Substitutions in a nanobody directed at citrate lyase holo-[acyl-carrier protein] synthase

The surface covered by the nanobody was a patchwork of helices, loops and strand on citrate lyase holo-[acyl-carrier protein] synthase from Endozoicomonas. It was rich in arginine and lysine, interspersed with aspartates and a few nonpolar side chains. All structures and effects on binding described here were computed by a predictive model, not measured.

Target sequence: MSRVTLQDMLQARDWRREQQQRMLKQHGGSLISFTINMPGDVKDCYASRVAFEQGLKAVQTLLGKKDWQCLDTLTERKATGPLALMALAQPDTTVVKQAMIELENEHPLGRLFDLDVLDRDGRILSRKEFGAPVRKCLLCHLDAVICARSQQHDIQQLRTHIHELVMSQQTTVDE

Starting nanobody (VHH) sequence: DVQLVESGGGLVQPGGSLRLSCAASESDFSDYDMAWYRQGPGEQRELVAVIKKNGITDYADSVKGRFTISRDNAKNMVYLLMSNLRPEDTAVYYCNRLDGGPWGQGTQVTVSS

This is the structural model for those sequences.
């Protein structure tokens, strides 16, 4: 698996912003931007690929249940990690963001999902507006930013835990 | 408007440490990925460290193991703990959102030999 640099990630983010603006200009509704939270400099790995496919399926299922028409989808699977952009006919970004927050909270791999919702002006909607709890660490009960600041877990611990979590979801069938 | 105020710079000997602070005025600070940049004499501004809104950090190879970025969302603060400083770390340091925005005045770090 390829290591990526900080410059590679910045270029990937700049490219993503360009695609977001293009799709918002073309479709004019809400835009979902989905990436995987993967610590360390190997962003494209088995765990991130599995989490992405499960998250994408979960989002698509949710859009179907809400009867929110998806007008356009862009997916990329690069060394900088997977990305999906989904343009929706639903113009009310508030209800879309609420649904994405709930998905992040409820899905077994939801802690790995980064689901942003952009309005037609390209503004990312805030979790604070929805009273959402702060993001928690993958390994403990601390807030994610506090855990990272205190260095409670090294990168290998986080990556090993993520791999184990993903493997447990591969063998579990919810029927 | 977003206001970003950097502080904590100064003159330090090689091997020394400094802690930089960045105060943000924006109420939705917790929704943004934040970064530290630096610009050395006669050089272009370069990205040094990133802290994502979920706490995941990334670093330029030149500072890995020596610098630690952190954030305090309750106080709208971003920090850069710099240790084992070298003369090549001499620069004006700026914080900003990773996706860009207006630049502050920065804070000067000088590592004297």
């Amino acid at each position: 698996m390829s290591r990526v640099t900080l410059q590679d990630m910045l270029q990937a983010r700049d490219w993503r912003r360009e695609q977001q603006q293009r799709m918002l200009k073309q479709h004019g509704g809400s835009l979902i931007s989905f990436t995987i939270n993967m610590p360390g400099d190997v962003k494209d790995c088995y765990a991130s690929r599995v989490a992405f496919e499960q998250g994408l399926k979960a989002v698509q299922t949710l859009l179907g249940k809400k009867d929110w028409q998806c007008l356009d989808t862009l997916t990329e699977r690069k060394a900088t990690g997977p990305l999906a952009l989904m343009a929706l006919a639903q113009p009310d970004t508030t209800v879309v963001k609420q649904a994405m927050i709930e998905l992040e909270n409820e899905h077994p791999l939801g802690r790995l999902f980064d689901l942003d919702v952009l309005d037609r002006d390209g503004r990312i909607l805030s979790r604070k507006e929805f009273g959402a709890p702060v993001r928690k660490c993958l390994l403990c009960h601390l807030d994610a930013v506090i855990c990272a600041r205190s260095q409670q877990h090294d990168i290998q611990q986080l990556r090993t835990h993520i791999h184990e979590l993903v493997m447990s979801q591969q063998t579990t069938v919810d029927e | 408007d977003v206001q970003l105020v950097e502080s904590g710079g100064g003159l330090v000997q090689p091997g020394g440490s400094l802690r930089l602070s960045c105060a943000a005025s924006e109420s939705d600070f917790s929704d943004y990925d934040m970064a530290w940049y630096r610009q050395g004499p006669g050089e272009q501004r370069e990205l040094v460290a990133v802290i994502k809104k979920n706490g995941i950090t990334d670093y330029a190879d030149s500072v890995k193991g020596r610098f630690t970025i952190s954030r305090d969302n309750a106080k709208n603060m971003v920090y850069l703990l710099m240790s084992n400083l070298r003369p090549e770390d001499t620069a004006v340091y700026y914080c900003n959102r990773l996706d860009g925005g207006p630049w502050g005045q920065g804070t000067q770090v000088t590592v004297s030999s």

Residues were numbered sequentially along each chain, without an antibody scheme. In the starting design, CDR2 residue K53 formed salt bridges with target D114 and D116, and binder D58 paired with target K43. CDR1 met target S126 and R127, CDR3 reached target R17, and the framework contacted target L6, D41, V145 and R149. Each variant was built on and compared with the best design so far, termed the incumbent.

The CDR2 substitution D58A reduced predicted binding. Alanine rested against target M9 but gave up the salt bridge to target K43. Although framework residues R71 and D72 gained contacts with target R149, these gains apparently did not make up for the loss of a polar partner for the lysine. The starting design remained the incumbent.

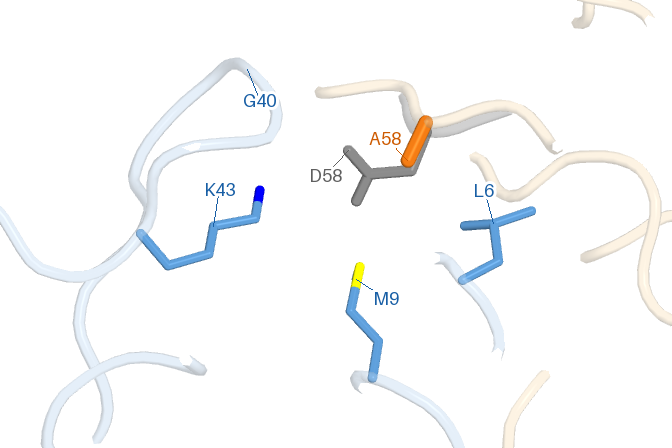
D58A beside target L6, M9, G40 and K43, with the old side chain in gray, the new one in orange and target residues in blue. Throughout, dashed lines are the polar contacts of just the one model drawn; only those that persist from model to model count as bonds in the text.

Together, S30D in CDR1 and N54H in CDR2 improved predicted binding. Serine had made no persistent contact, whereas D30 lay against target K128 and formed a salt bridge with it. H54 preserved the asparagine's hydrogen bond to target N37, added one to target R135, and packed against both residues and target D114. The complementary charge and the broader polar ring were each plausible contributors, but their effects were not separated. Both substitutions were carried forward.

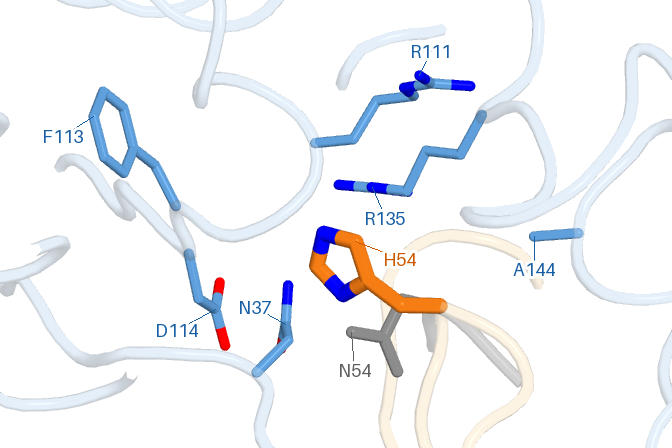
N54H among target N37, D114, R135 and neighboring residues.

Predicted binding was essentially unchanged by L98E in CDR3. Glutamate lay against target R13, as leucine had, and added a backbone hydrogen bond to it. Meanwhile, binder D33 lost the salt bridge it made with that arginine in the incumbent, suggesting that one interaction had been traded for another. L98 was retained.

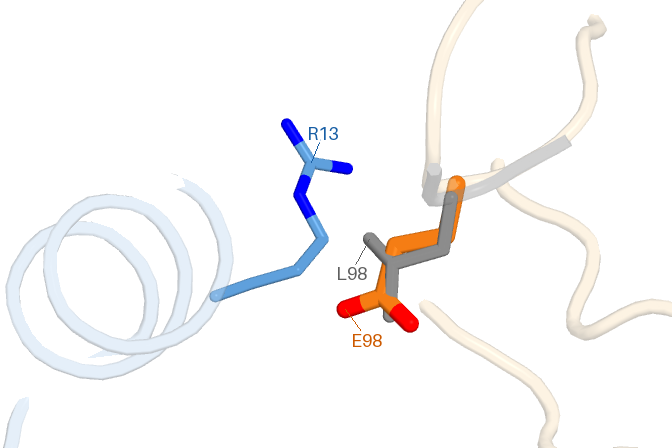
L98E next to target R13.

With D33S in CDR1, predicted binding was reduced. Serine made no lasting contact in place of the salt bridge to target R13. Elsewhere, binder S27 gained a backbone hydrogen bond to target K128 and binder D61 a salt bridge to target R3, while binder K52 came close to the similarly charged target K43. The lost charge pair was the likeliest cause, possibly compounded by repulsion between the lysines, and the variant was discarded.

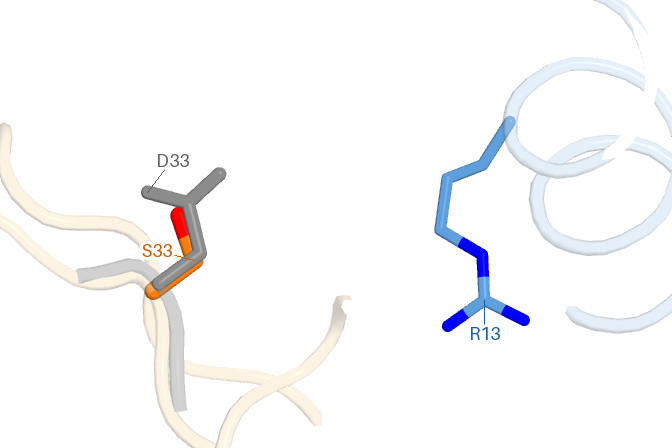
D33S next to target R13.

The CDR3 substitution D99W reduced predicted binding and was not kept. Aspartate had rested against target R17 and made a backbone hydrogen bond with it. Tryptophan spread across target R13 and R17, but the hydrogen bond disappeared. A bulky, uncharged side chain may have suited this basic helix less well than a small acidic one.

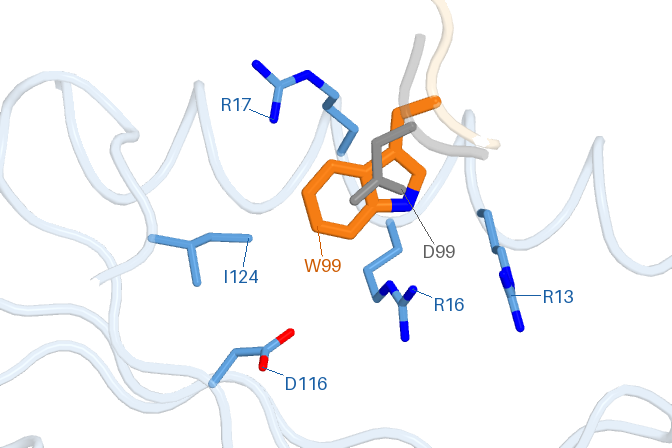
D99W with target R13, R16, R17, D116 and I124.

In CDR2, D58I greatly reduced predicted binding, leaving the incumbent in place. Isoleucine exchanged the salt bridge to target K43 for nonpolar contacts with target L6 and M9. Like alanine, it offered the lysine no polar partner, which probably contributed to the loss. The contacts did not explain why the penalty was larger than with alanine.

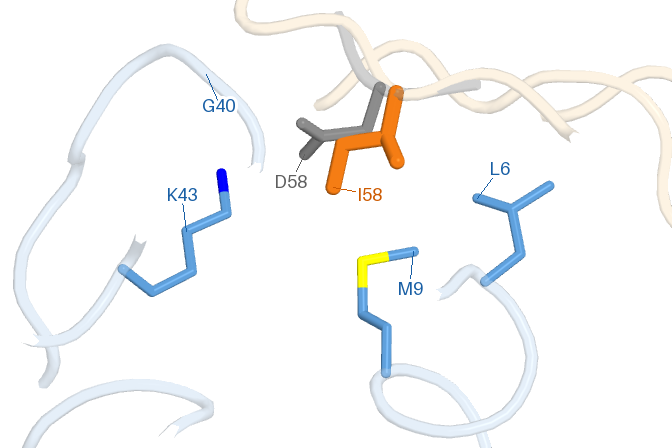
D58I with target L6, M9, G40 and K43.

At the same position, D58N improved predicted binding. In place of the salt bridge, asparagine formed hydrogen bonds with target K43, D41 and the backbone of G40, and it also touched target M9. An amide can both donate and accept hydrogen bonds, whereas a carboxylate only accepts them and may be repelled by target D41. This suggested that the loop favored a hydrogen-bonding partner over a negative charge. N58 joined D30 and H54 in the incumbent.

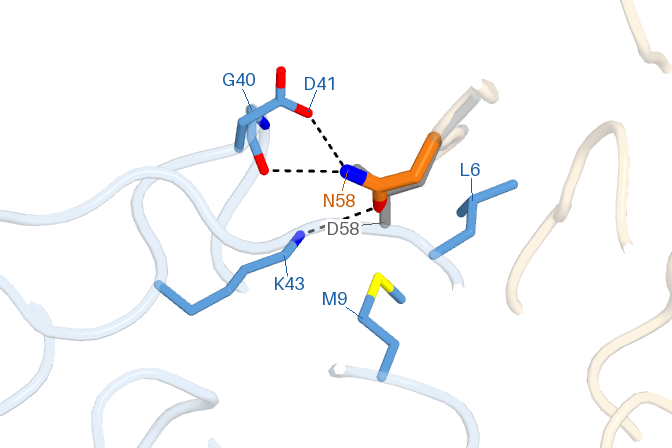
D58N with target L6, M9, G40, D41 and K43.

Combining K53R and H54L in CDR2 reduced predicted binding. Arginine maintained the salt bridges to target D114 and D116 but brought its positive charge close to target R135. Leucine contacted target N37, R135 and A144 without the histidine's hydrogen bonds, and framework residues S70 and D72 lost their packing against target R149. Repulsion, missing hydrogen bonds or both could have been responsible. Neither substitution was retained.

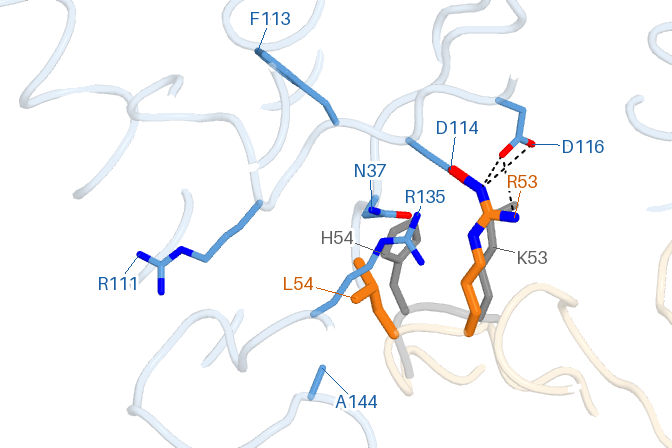
K53R and H54L among target N37, D114, D116, R135 and A144.

A variant carrying D28T in CDR1 and G55I in CDR2 showed reduced predicted binding and was set aside. Threonine made fuller contact with target S126 than aspartate had. Glycine had only grazed target A144, V145 and A148, yet the larger isoleucine found no stable contact at all. Framework residues S70, R71 and D72 also lost packing against the same helix, at target V145 and R149. A branched side chain may have disturbed the CDR2 turn or its approach to the helix, although G55I was not tested alone.

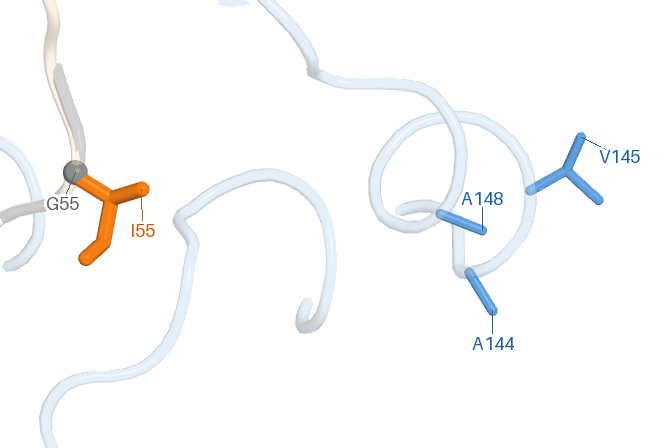
G55I with target A144, V145 and A148.

Predicted binding was reduced when the CDR2 substitutions N58D and Y59D were made together. Restoring aspartate at position 58 recovered the salt bridge to target K43 at the expense of the asparagine's hydrogen bonds and its contact with target M9. Position 59 merely brushed target L6 with either side chain. Framework K64 lost its salt bridge to target D41, as well as its proximity to the positive target R3. The result agreed with the earlier preference for asparagine, though Y59D may have contributed, and the incumbent stood.

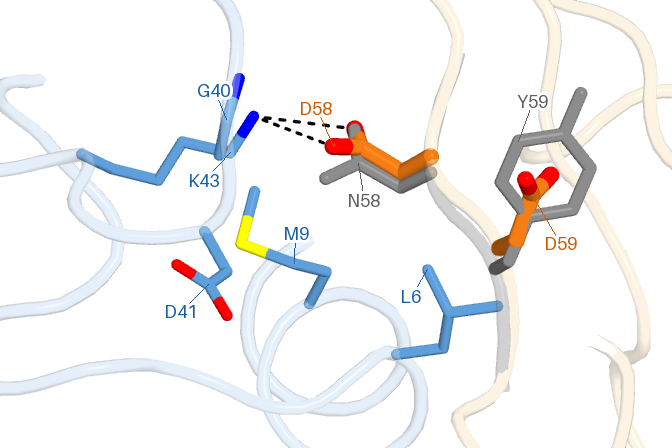
N58D and Y59D with target L6, M9, G40, D41 and K43.

I56Y in CDR2 left predicted binding about unchanged. Tyrosine covered the same stretch of target loop as isoleucine, comprising N37, M38 and P39. The site appeared to accommodate an aromatic ring without benefiting from it, and I56 was kept.

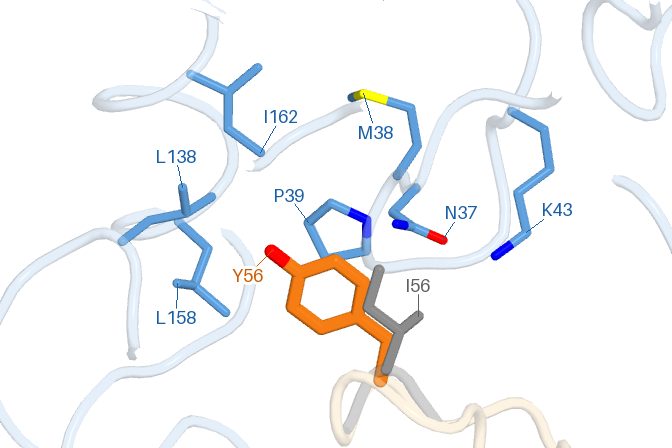
I56Y with target N37, M38, P39 and surrounding residues.

The CDR2 pair I56M and N58M sharply reduced predicted binding and was not carried forward. M56 preserved the contacts with target N37, M38 and P39. M58 lay against target V4, L6 and M9 but lost the hydrogen bonds to target G40, D41 and K43, while binder K64 was no longer close to target R3. The substitutions were not separated, but the result resembled those of the earlier nonpolar replacements at position 58, pointing to the missing hydrogen bonds as a likely cause.

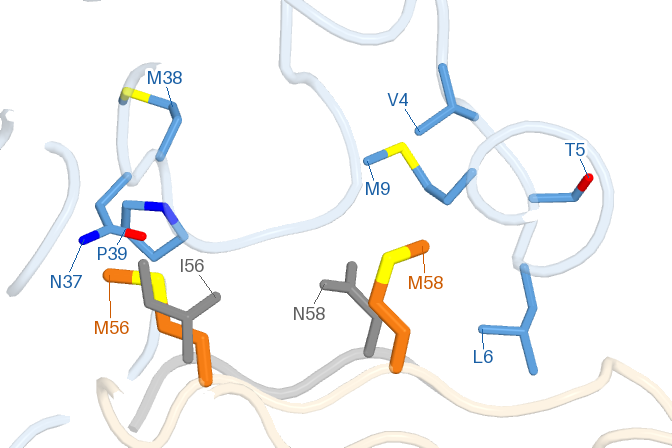
I56M and N58M with target V4, L6, M9, N37, M38 and P39.

D99L in CDR3 reduced predicted binding. In this incumbent, aspartate made only glancing contact with target R13 and R17, whereas leucine packed against the former and made a backbone hydrogen bond with the latter. The contacts therefore did not account for the loss. Since tryptophan had also been unfavorable, longer-range attraction between aspartate and the arginines may have mattered. D99 was retained.

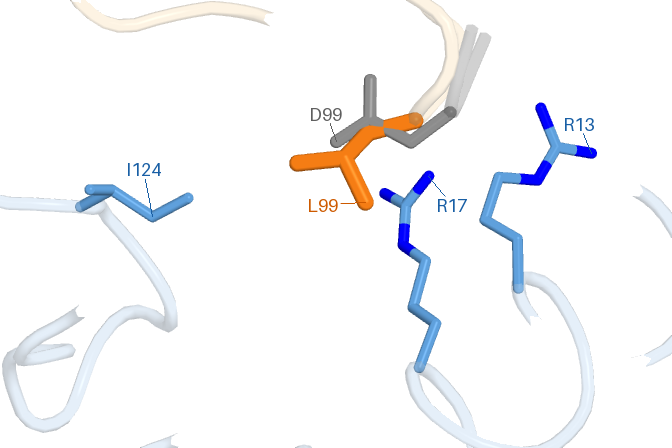
D99L with target R13, R17 and I124.

Introducing D28K in CDR1 with K52M in CDR2 improved predicted binding. Where aspartate had only skimmed target S126, K28 packed against it and formed a hydrogen bond with the backbone of target I124. Binder Y32 also gained contact with that isoleucine. M52 lightly touched target M9 and R13, replacing a lysine that had no consistent partner. The gain could have come from the longer reach at position 28, the removal of an unpaired positive charge near a basic surface, or both. This variant became the incumbent.

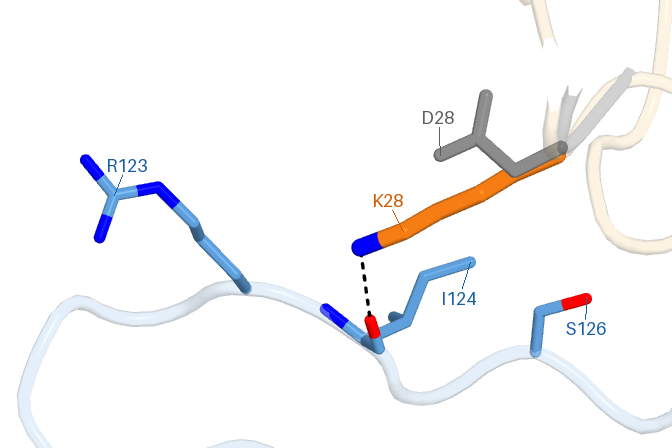
D28K with target R123, I124 and S126.

With H54R in CDR2, predicted binding was effectively unchanged. Arginine formed hydrogen bonds with the backbone of target R111 and K136 and lay against target N37, R111, R135 and A144. However, it gave up the histidine's hydrogen bonds to target N37 and R135 and placed a positive charge beside the latter. These effects may have canceled, and H54 was kept.

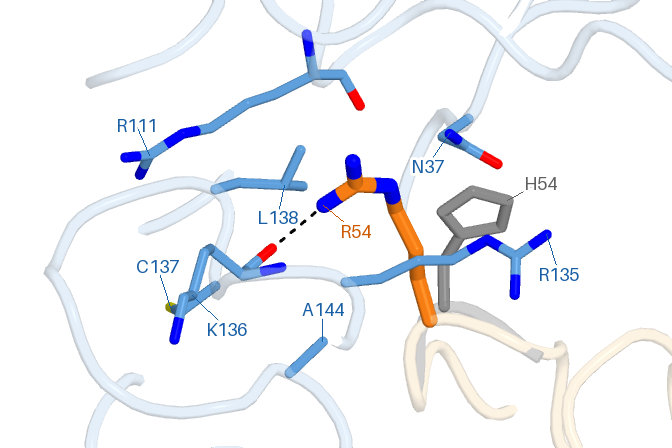
H54R among target N37, R111, R135, K136 and A144.

The best design overall carried D28K, S30D, K52M, N54H and D58N. Its predicted binding was greatly improved over that of the starting design, and its interface was modelled with confidence.

Final nanobody sequence: DVQLVESGGGLVQPGGSLRLSCAASESKFDDYDMAWYRQGPGEQRELVAVIMKHGITNYADSVKGRFTISRDNAKNMVYLLMSNLRPEDTAVYYCNRLDGGPWGQGTQVTVSS

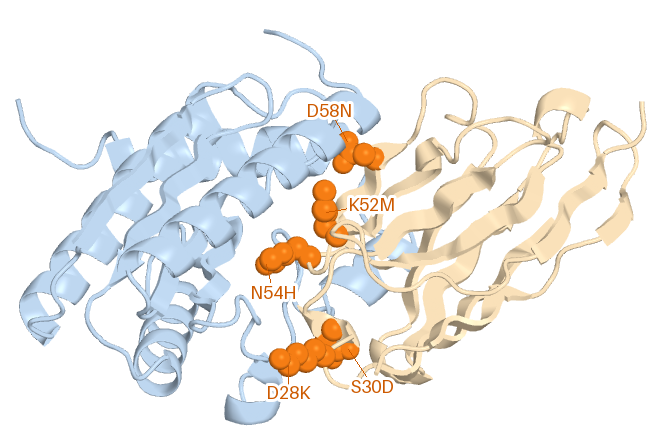
The final complex, with the target in pale blue, the binder in pale orange and side chains that differ from the start as orange spheres.

Taken together, the predictions favored an interface carried by CDR1 and CDR2, with polar groups matched to their local partners. Aspartates at binder positions 30, 31 and 33 paired with target K128, R135 and R13, respectively, while lysine at 53 engaged target D114 and D116. Position 58 was best served by a neutral amide that could hydrogen-bond to the target loop from G40 to K43. Position 54 accepted histidine or arginine, both of which combined packing with hydrogen bonds. Lysine at 28 and methionine at 52 were favored as a pair. Nonpolar packing came from binder L47 and V50 against target L6, and from isoleucine or tyrosine at 56 against target N37 to P39, with framework residues 70 to 72 adding contacts at target V145 and R149.

The predictions most clearly disfavored nonpolar side chains at binder position 58, and they also disfavored the tested replacements of the aspartates at 33 and 99. Evidence against bulk at 55, arginine at 53, leucine at 54 and aspartate at 59 was less certain because it came only from combined substitutions. On this highly charged surface, added hydrophobic contact did not improve predicted binding when it came at the cost of a well-matched polar interaction.